# Interface mutations in a minibinder designed against RusA

The target is the endodeoxyribonuclease RusA: MSTYTAVVLGDPVAQGRPRFSRQGGFVKAYDPAKSRDYKSYVRMIAAQHAPVTPVEGAIEFSLRIYRAIPKGMPKYKREAAKEGRLRPVTKPDVSNVLKGVEDALKGVWYKDDSQIVGYGVLGKWYDERPRIEIMMRELE

The starting design is a 73-residue minibinder: SERMKELMEEYRALFQILVGLKIQRAKGYNFFVEQMKLAPSEEVIEDFKGFMKFFGSQIQETIDEMNEVLEKM

Backbone model:
Amino acid sequence: MSTYTAVVLGDPVAQGRPRFSRQGGFVKAYDPAKSRDYKSYVRMIAAQHAPVTPVEGAIEFSLRIYRAIPKGMPKYKREAAKEGRLRPVTKPDVSNVLKGVEDALKGVWYKDDSQIVGYGVLGKWYDERPRIEIMMRELE
Amino acid sequence: SERMKELMEEYRALFQILVGLKIQRAKGYNFFVEQMKLAPSEEVIEDFKGFMKFFGSQIQETIDEMNEVLEKM
């Protein structure tokens, strides 16, 4: 049983889709270049810790998202956030970040999403050091 | 004052984020240099471009926040 980990520093960017609005023009709720660049960023970090060939067996996948503590947060809330008692309830969604990370790791750590037979930890917290922590366990 | 202590702590936290980003960028650059020795695919090259652009934006955002803290001092 092998474990693979990666720590990706910086604010996470969820995978999203372009939208059209007003005046028939293209107006985005998200920046697809930023989403693509973040995916490349995740993949480059993960590749540094990847197996020689992507694993082909059953895997368990975990994702911990650490969001920056908002600058305007009162001191008592900042303390709660640091201790994990106050957690982010704002975008991006854990599920959308997870989808982007899975897409980035496909072909690098593992071969296909069907290999993900379960999830360990999936969550988001605040921290003074924004990042995501990725872990994959090979179950066979 | 208490306000000044809070600003100094905020600045210190941002500075540590900046240091971490630069270290991770250096590691990714070194990884890419090794990939170049193996005749990397176009996809690997495009991934490197995205990697460096993302760091550029994150570093600039951090610097901008640090400057905002300095303005409050």
């Amino acid at each position: 049983m092998s474990t693979y980990t990666a720590v990706v520093l910086g604010d996470p960017v969820a995978q999203g889709r372009p939208r059209f609005s007003r005046q028939g023009g293209f107006v985005k709720a998200y920046d697809p270049a930023k989403s693509r660049d973040y995916k490349s960023y995740v993949r480059m970090i993960a590749a540094q810790h990847a197996p020689v060939t992507p694993v082909e067996g059953a895997i368990e996948f975990s994702l911990r998202i650490y969001r920056a503590i908002p600058k305007g947060m009162p001191k008592y809330k900042r303390e709660a956030a640091k201790e994990g008692r106050l957690r982010p309830v704002t975008k991006p969604d854990v599920s959308n970040v997870l989808k982007g990370v899975e897409d980035a790791l496909k072909g690098v750590w593992y071969k296909d999403d069907s290999q993900i037979v379960g999830y360990g930890v999936l969550g988001k917290w605040y921290d003074e050091r924004p990042r995501i922590e990725i872990m994959m366990r090979e179950l066979e | 004052s208490e306000r000044m202590k809070e600003l100094m702590e905020e600045y210190r936290a941002l500075f540590q984020i900046l240091v971490g980003l630069k270290i991770q960028r250096a590691k990714g650059y070194n990884f890419f240099v090794e990939q170049m020795k193996l005749a990397p695919s176009e996809e690997v090259i495009e991934d490197f471009k995205g990697f460096m652009k993302f760091f550029g934006s994150q570093i600039q955002e951090t610097i901008d926040e640090m400057n905002e803290v300095l303005e409050k001092m």

The site centres on a RusA helix bearing D37, Y41, R43, M44, I45 and Q48, alongside a strand and loop running from V7 to V13. Binder helix 2 lays F48, F51, F54 and F55 against the target helix. From binder helix 1, L21 and Q24 reach the strand and F31 covers target A47 and Q48. RusA K71, K75 and the E128–P130 loop form the periphery.

All binding outcomes here are computed from structures that are themselves predicted, and nothing is measured. Each mutant is compared with the reference, the best design so far, which is initially the starting design.

## The periphery and the strand-side hydrogen bonds

If E6D is introduced into the binder, binding is predicted to stay about the same. E6, on helix 1, only grazes target K75, and the shorter aspartate has no steady contact, so there appears to be little to lose. The reference stands.

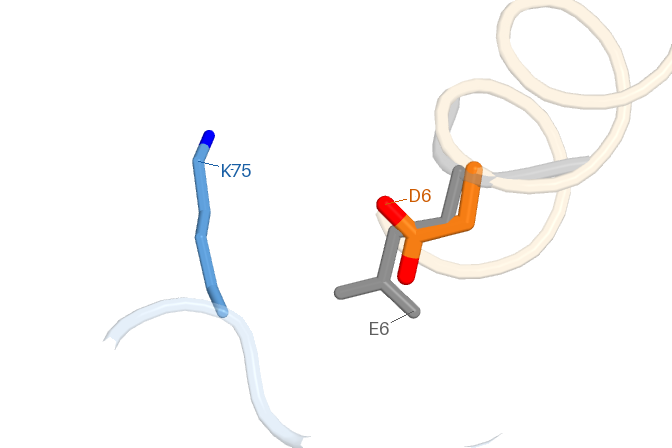
E6D is shown near target K75, with the old side chain in gray, the new one in orange and target residues in blue. In every panel, a dashed line is a polar contact in that particular model; the description keeps to bonds found in a majority of the models.

Modelling Q58Y suggests essentially unchanged binding. Q58, on helix 2, hydrogen bonds to the backbone of target D11, whereas tyrosine rests against target G10. Elsewhere, binder E6 gains a salt bridge to target K75, while binder E61 loses its bridge to target K34. Binder D47 and F54 also lose their packing with target S40 and V13, respectively. These changes may offset one another, and Q58 is kept.

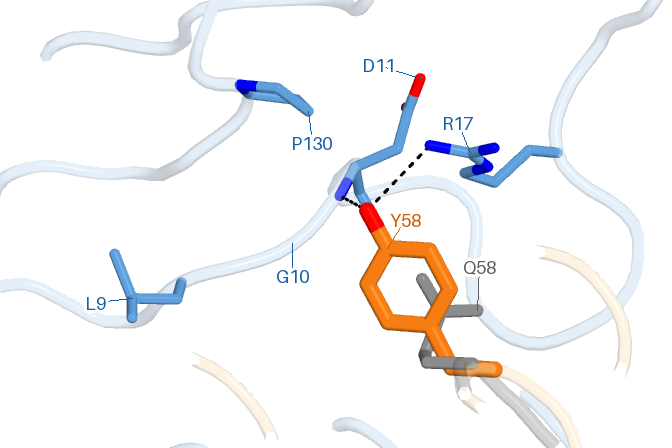
Q58Y is shown with target L9, G10, D11, R17 and P130.

The modelled complex suggests that Q24M loosens binding. Q24 hydrogen bonds to the backbone of target V7 and L9 and to target Y41, while nestling against target L9 and I45. Methionine is similar in length but lacks the amide that can both donate and accept hydrogen bonds. That loss is the likely cause, although the mutant cannot be placed reliably on RusA. It is set aside.

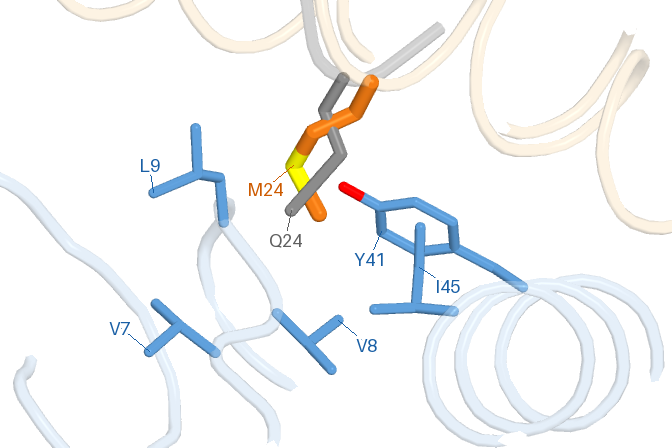
Q24M is shown with target V7, V8, L9, Y41 and I45.

## The flanks of the helical patch

For F31V with E65R, the computed verdict is detrimental. Binder F31 lies over target A47 and Q48, while E65, on helix 2, only brushes target K71. Valine offers less nonpolar surface than phenylalanine, and arginine brings a positive charge near a lysine. Either could hurt, but the mutant's pose is uncertain and the effects cannot be separated. Neither mutation is kept.

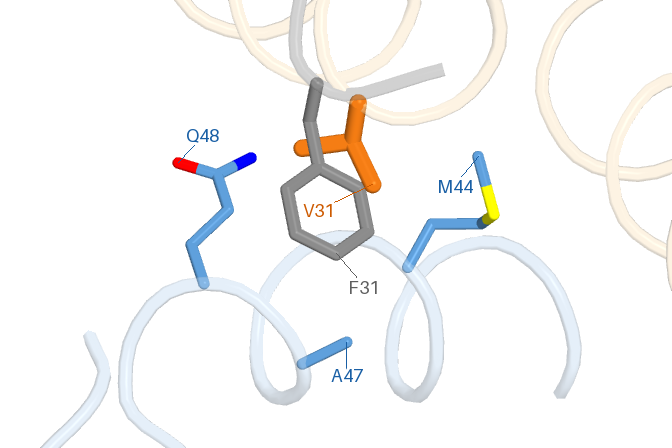
F31V is shown with target M44, A47 and Q48.

Against the reference, E10Y with Q58H is predicted to make a poorer binder. E10, on helix 1, has only a marginal contact with target K71, and Q58 supplies the hydrogen bond to the target D11 backbone. Since Q58Y gives up that bond without a clear cost, its loss alone is a weak explanation. With no dependable pose, the cause remains open, and the pair is dropped.

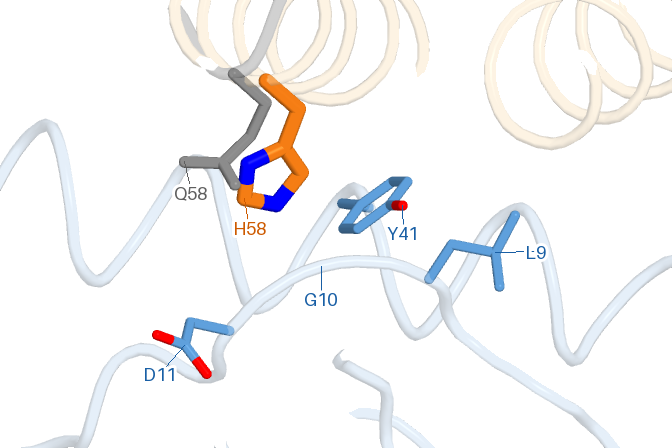
Q58H is shown with target L9, G10, D11 and Y41.

As a result of F32Y, predicted affinity is lost. F32, on helix 1, just reaches target M44. An added hydroxyl might be poorly accommodated in nonpolar surroundings, but so light a contact explains little, and the mutant's placement is unresolved. F32 stays.

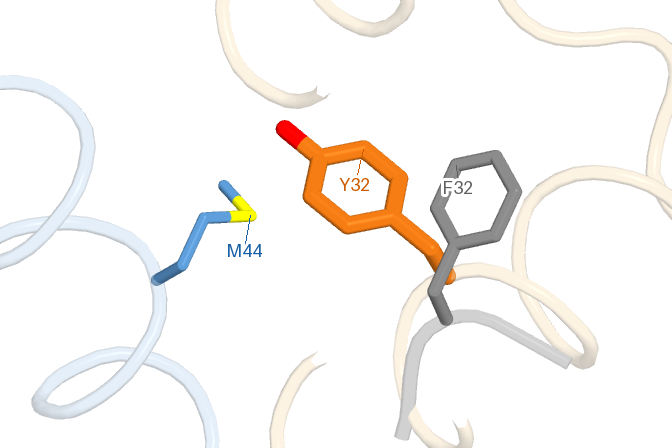
F32Y is shown with target M44.

If A13I and K53N are introduced together, binding is expected to improve. On helix 1, A13 has no steady target contact, whereas the larger isoleucine reaches target E128 and leans on it. On helix 2, position 53 skims target D37 as either lysine or asparagine. The added packing is a plausible contributor, but neither mutation is tested alone. Both are carried forward as the new reference.

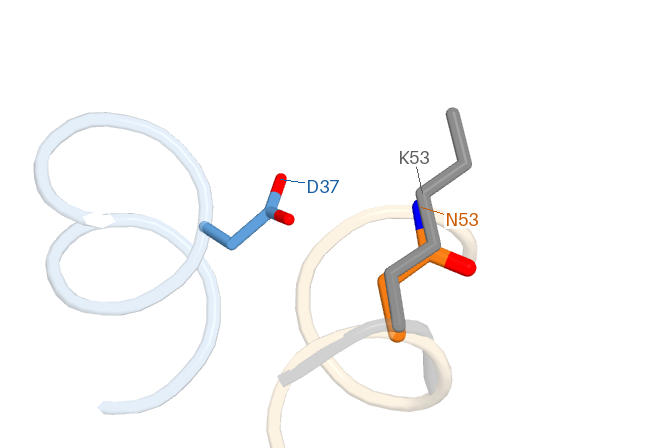
K53N is shown with target D37.

## The strand edge and the salt bridges

Modelling Q24Y suggests much poorer binding. The reference glutamine still ties together the target V7 and L9 backbone and target Y41. A bulky ring with a distant hydroxyl probably cannot reproduce that geometry, and no reliable pose emerges. Q24 is retained.

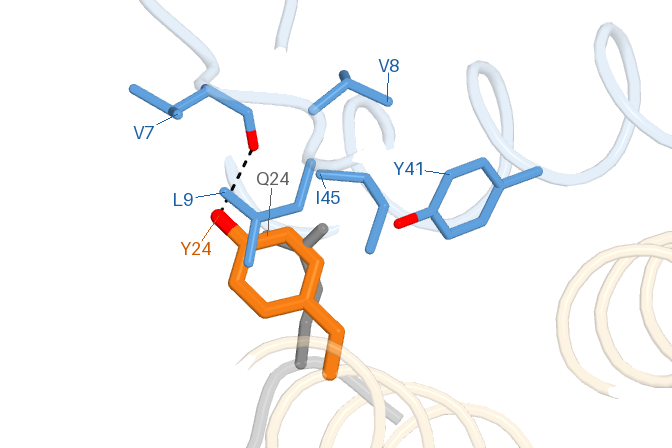
Q24Y is shown with target V7, V8, L9, Y41 and I45.

The modelled complex suggests that E65D does not appreciably change binding. In the current reference, binder E65 both lies against target K71 and forms a salt bridge with it. Aspartate gives up the packing but keeps the bridge, which suggests that the extra methylene matters little. The reference is unchanged.

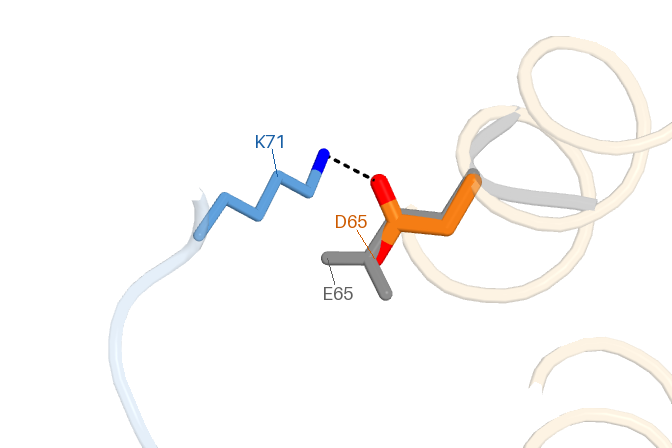
E65D is shown with target K71.

For D47N, the computed verdict is inconsequential. D47, on helix 2, forms a salt bridge with target R43, hydrogen bonds to target S40, and sits against both residues and target M44. Asparagine keeps the M44 contact and hydrogen bonds to R43, while binder E65 loses its packing with target K71. A neutral polar group seems to serve about as well as the charge, and D47 remains.

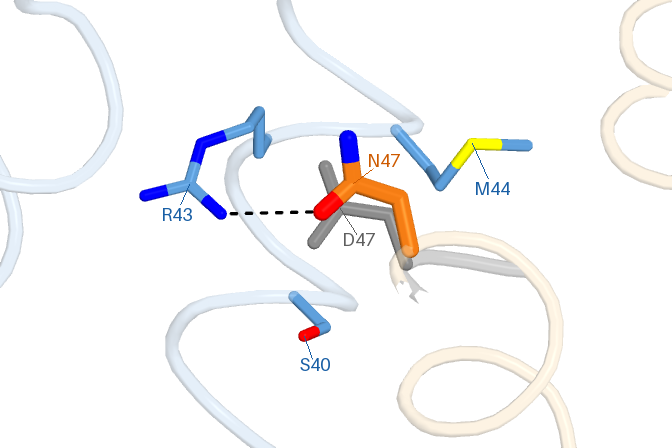
D47N is shown with target S40, R43 and M44.

## The surface around target Y41

Against the reference, Q24V with F54E is predicted to make a far poorer binder. Valine cannot form the side-chain hydrogen bonds that Q24 makes at the strand edge. Binder F54 spreads across target V13, K34, D37, Y38 and Y41, and glutamate would replace that broad ring with a negative charge near D37. Both changes are plausibly harmful, but their shares are unknown and the mutant has no trustworthy pose. The pair is discarded.

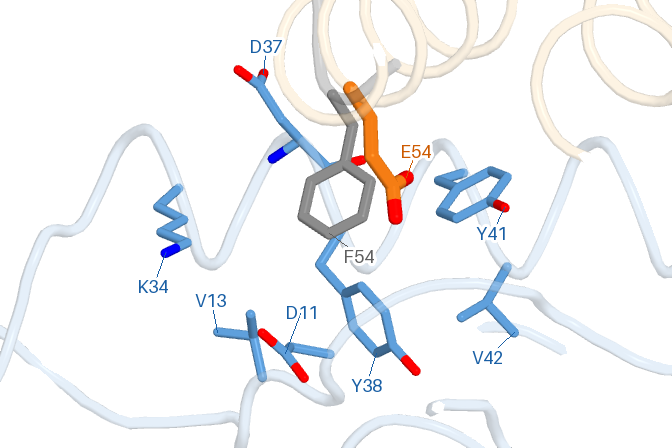
F54E, laid onto the earlier design's pose, is shown with target residues including V13, K34, D37, Y38 and Y41.

As a result of F55N, a large amount of predicted affinity is gained. Position 55, on helix 2, rests against target Y41 before and after the mutation, and binder Q58 gains packing with target G10. The smaller, polar side chain may relieve crowding and let the helix settle against the target loop, although so modest a change in contacts does not fully explain the size of the gain. This mutant becomes the reference.

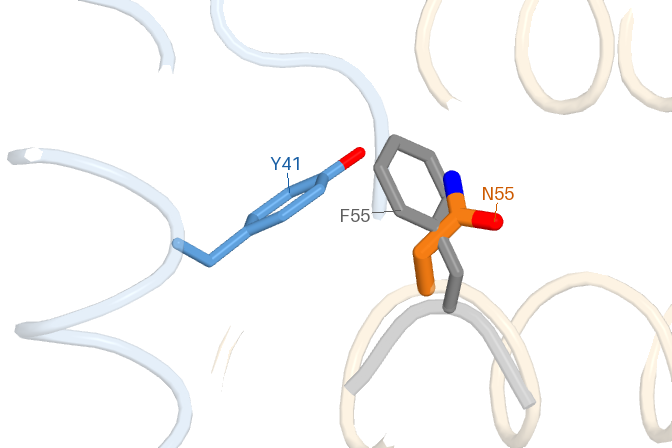
F55N is shown with target Y41.

If L21H and F54Y are introduced together, binding is expected to weaken greatly. Binder L21 makes a nonpolar contact with target L9, and F54 still occupies its patch beside target Y38 and Y41. Both mutations add polar atoms that may be costly to bury, and the tyrosine hydroxyl also needs extra room. The pose is uncertain, and neither mutation can be singled out. Both are left behind.

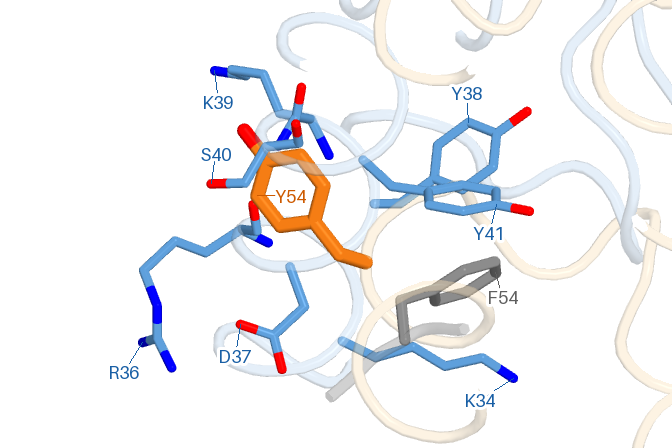
F54Y, laid onto the earlier design's pose, is shown with target residues including K34, D37, Y38, S40 and Y41.

## Polar contacts from the rim to the strand

Modelling I13R with D47Y suggests largely unchanged binding. Binder R13 keeps the packing with target E128 and adds a hydrogen bond to its backbone. Binder Y47 still covers target S40, R43 and M44 but loses the hydrogen bond and salt bridge. The changes may cancel, or both positions may be tolerant, as D47N suggests for one of them. The reference keeps I13 and D47.

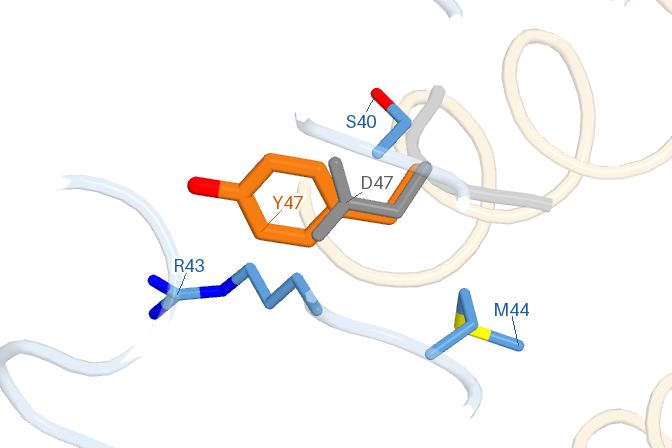
D47Y is shown with target S40, R43 and M44.

The modelled complex suggests that K27T with E65D leaves binding about where it is. On helix 1, a glancing contact with target Q48 becomes a hydrogen bond from T27. Binder D65 again keeps the salt bridge to target K71 without the packing. An exposed hydrogen bond competes with water and may add little. The pair is not adopted.

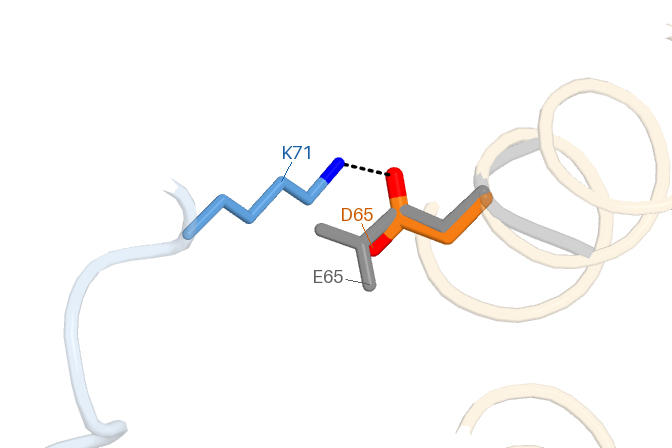
E65D is shown beside target K71.

For Q24W with E65R, the computed verdict is detrimental. Tryptophan lies across target V7, V8, L9 and I45 but makes none of the glutamine's hydrogen bonds. Binder R65 loses the salt bridge and scarcely meets target K71. The two effects are not separated, though the result fits the other Q24 mutants in suggesting that packing does not replace the amide. The reference holds.

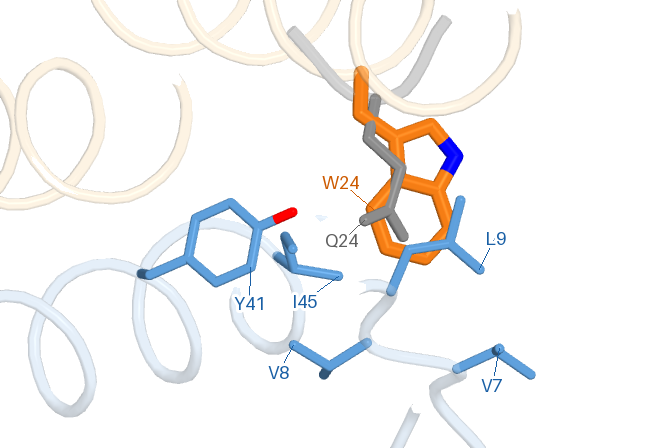
Q24W is shown with target V7, V8, L9 and I45.

## The interface as a whole

The best design carries A13I, K53N and F55N, has a confidently modelled interface, and is predicted to bind far better than the start: SERMKELMEEYRILFQILVGLKIQRAKGYNFFVEQMKLAPSEEVIEDFKGFMNFNGSQIQETIDEMNEVLEKM

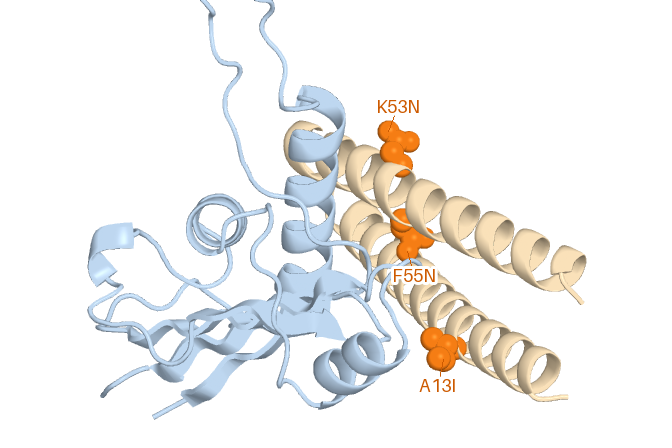
The final complex is shown with RusA in pale blue, the binder in pale orange and the side chains that differ from the start as orange spheres.

The predictions favor a binder with glutamine at position 24, hydrogen bonded to the RusA strand backbone and Y41. They also favor nonpolar side chains at L21, F31 and F54, although that evidence comes from paired mutations, and phenylalanine over tyrosine at 32. Binder F48 and F51 complete the modelled core around target M44 but are untested. Asparagine is strongly preferred to phenylalanine at 55, and I13 and N53 are favored as a pair. Binder positions 6, 27, 47 and 58 tolerate some variation, and either acidic residue suits 65, opposite target K71. The changes to avoid are replacing Q24 or adding a hydroxyl at 32 and, less certainly, making 21 or 54 more polar, shrinking 31, placing arginine at 65, or combining Y10 with H58.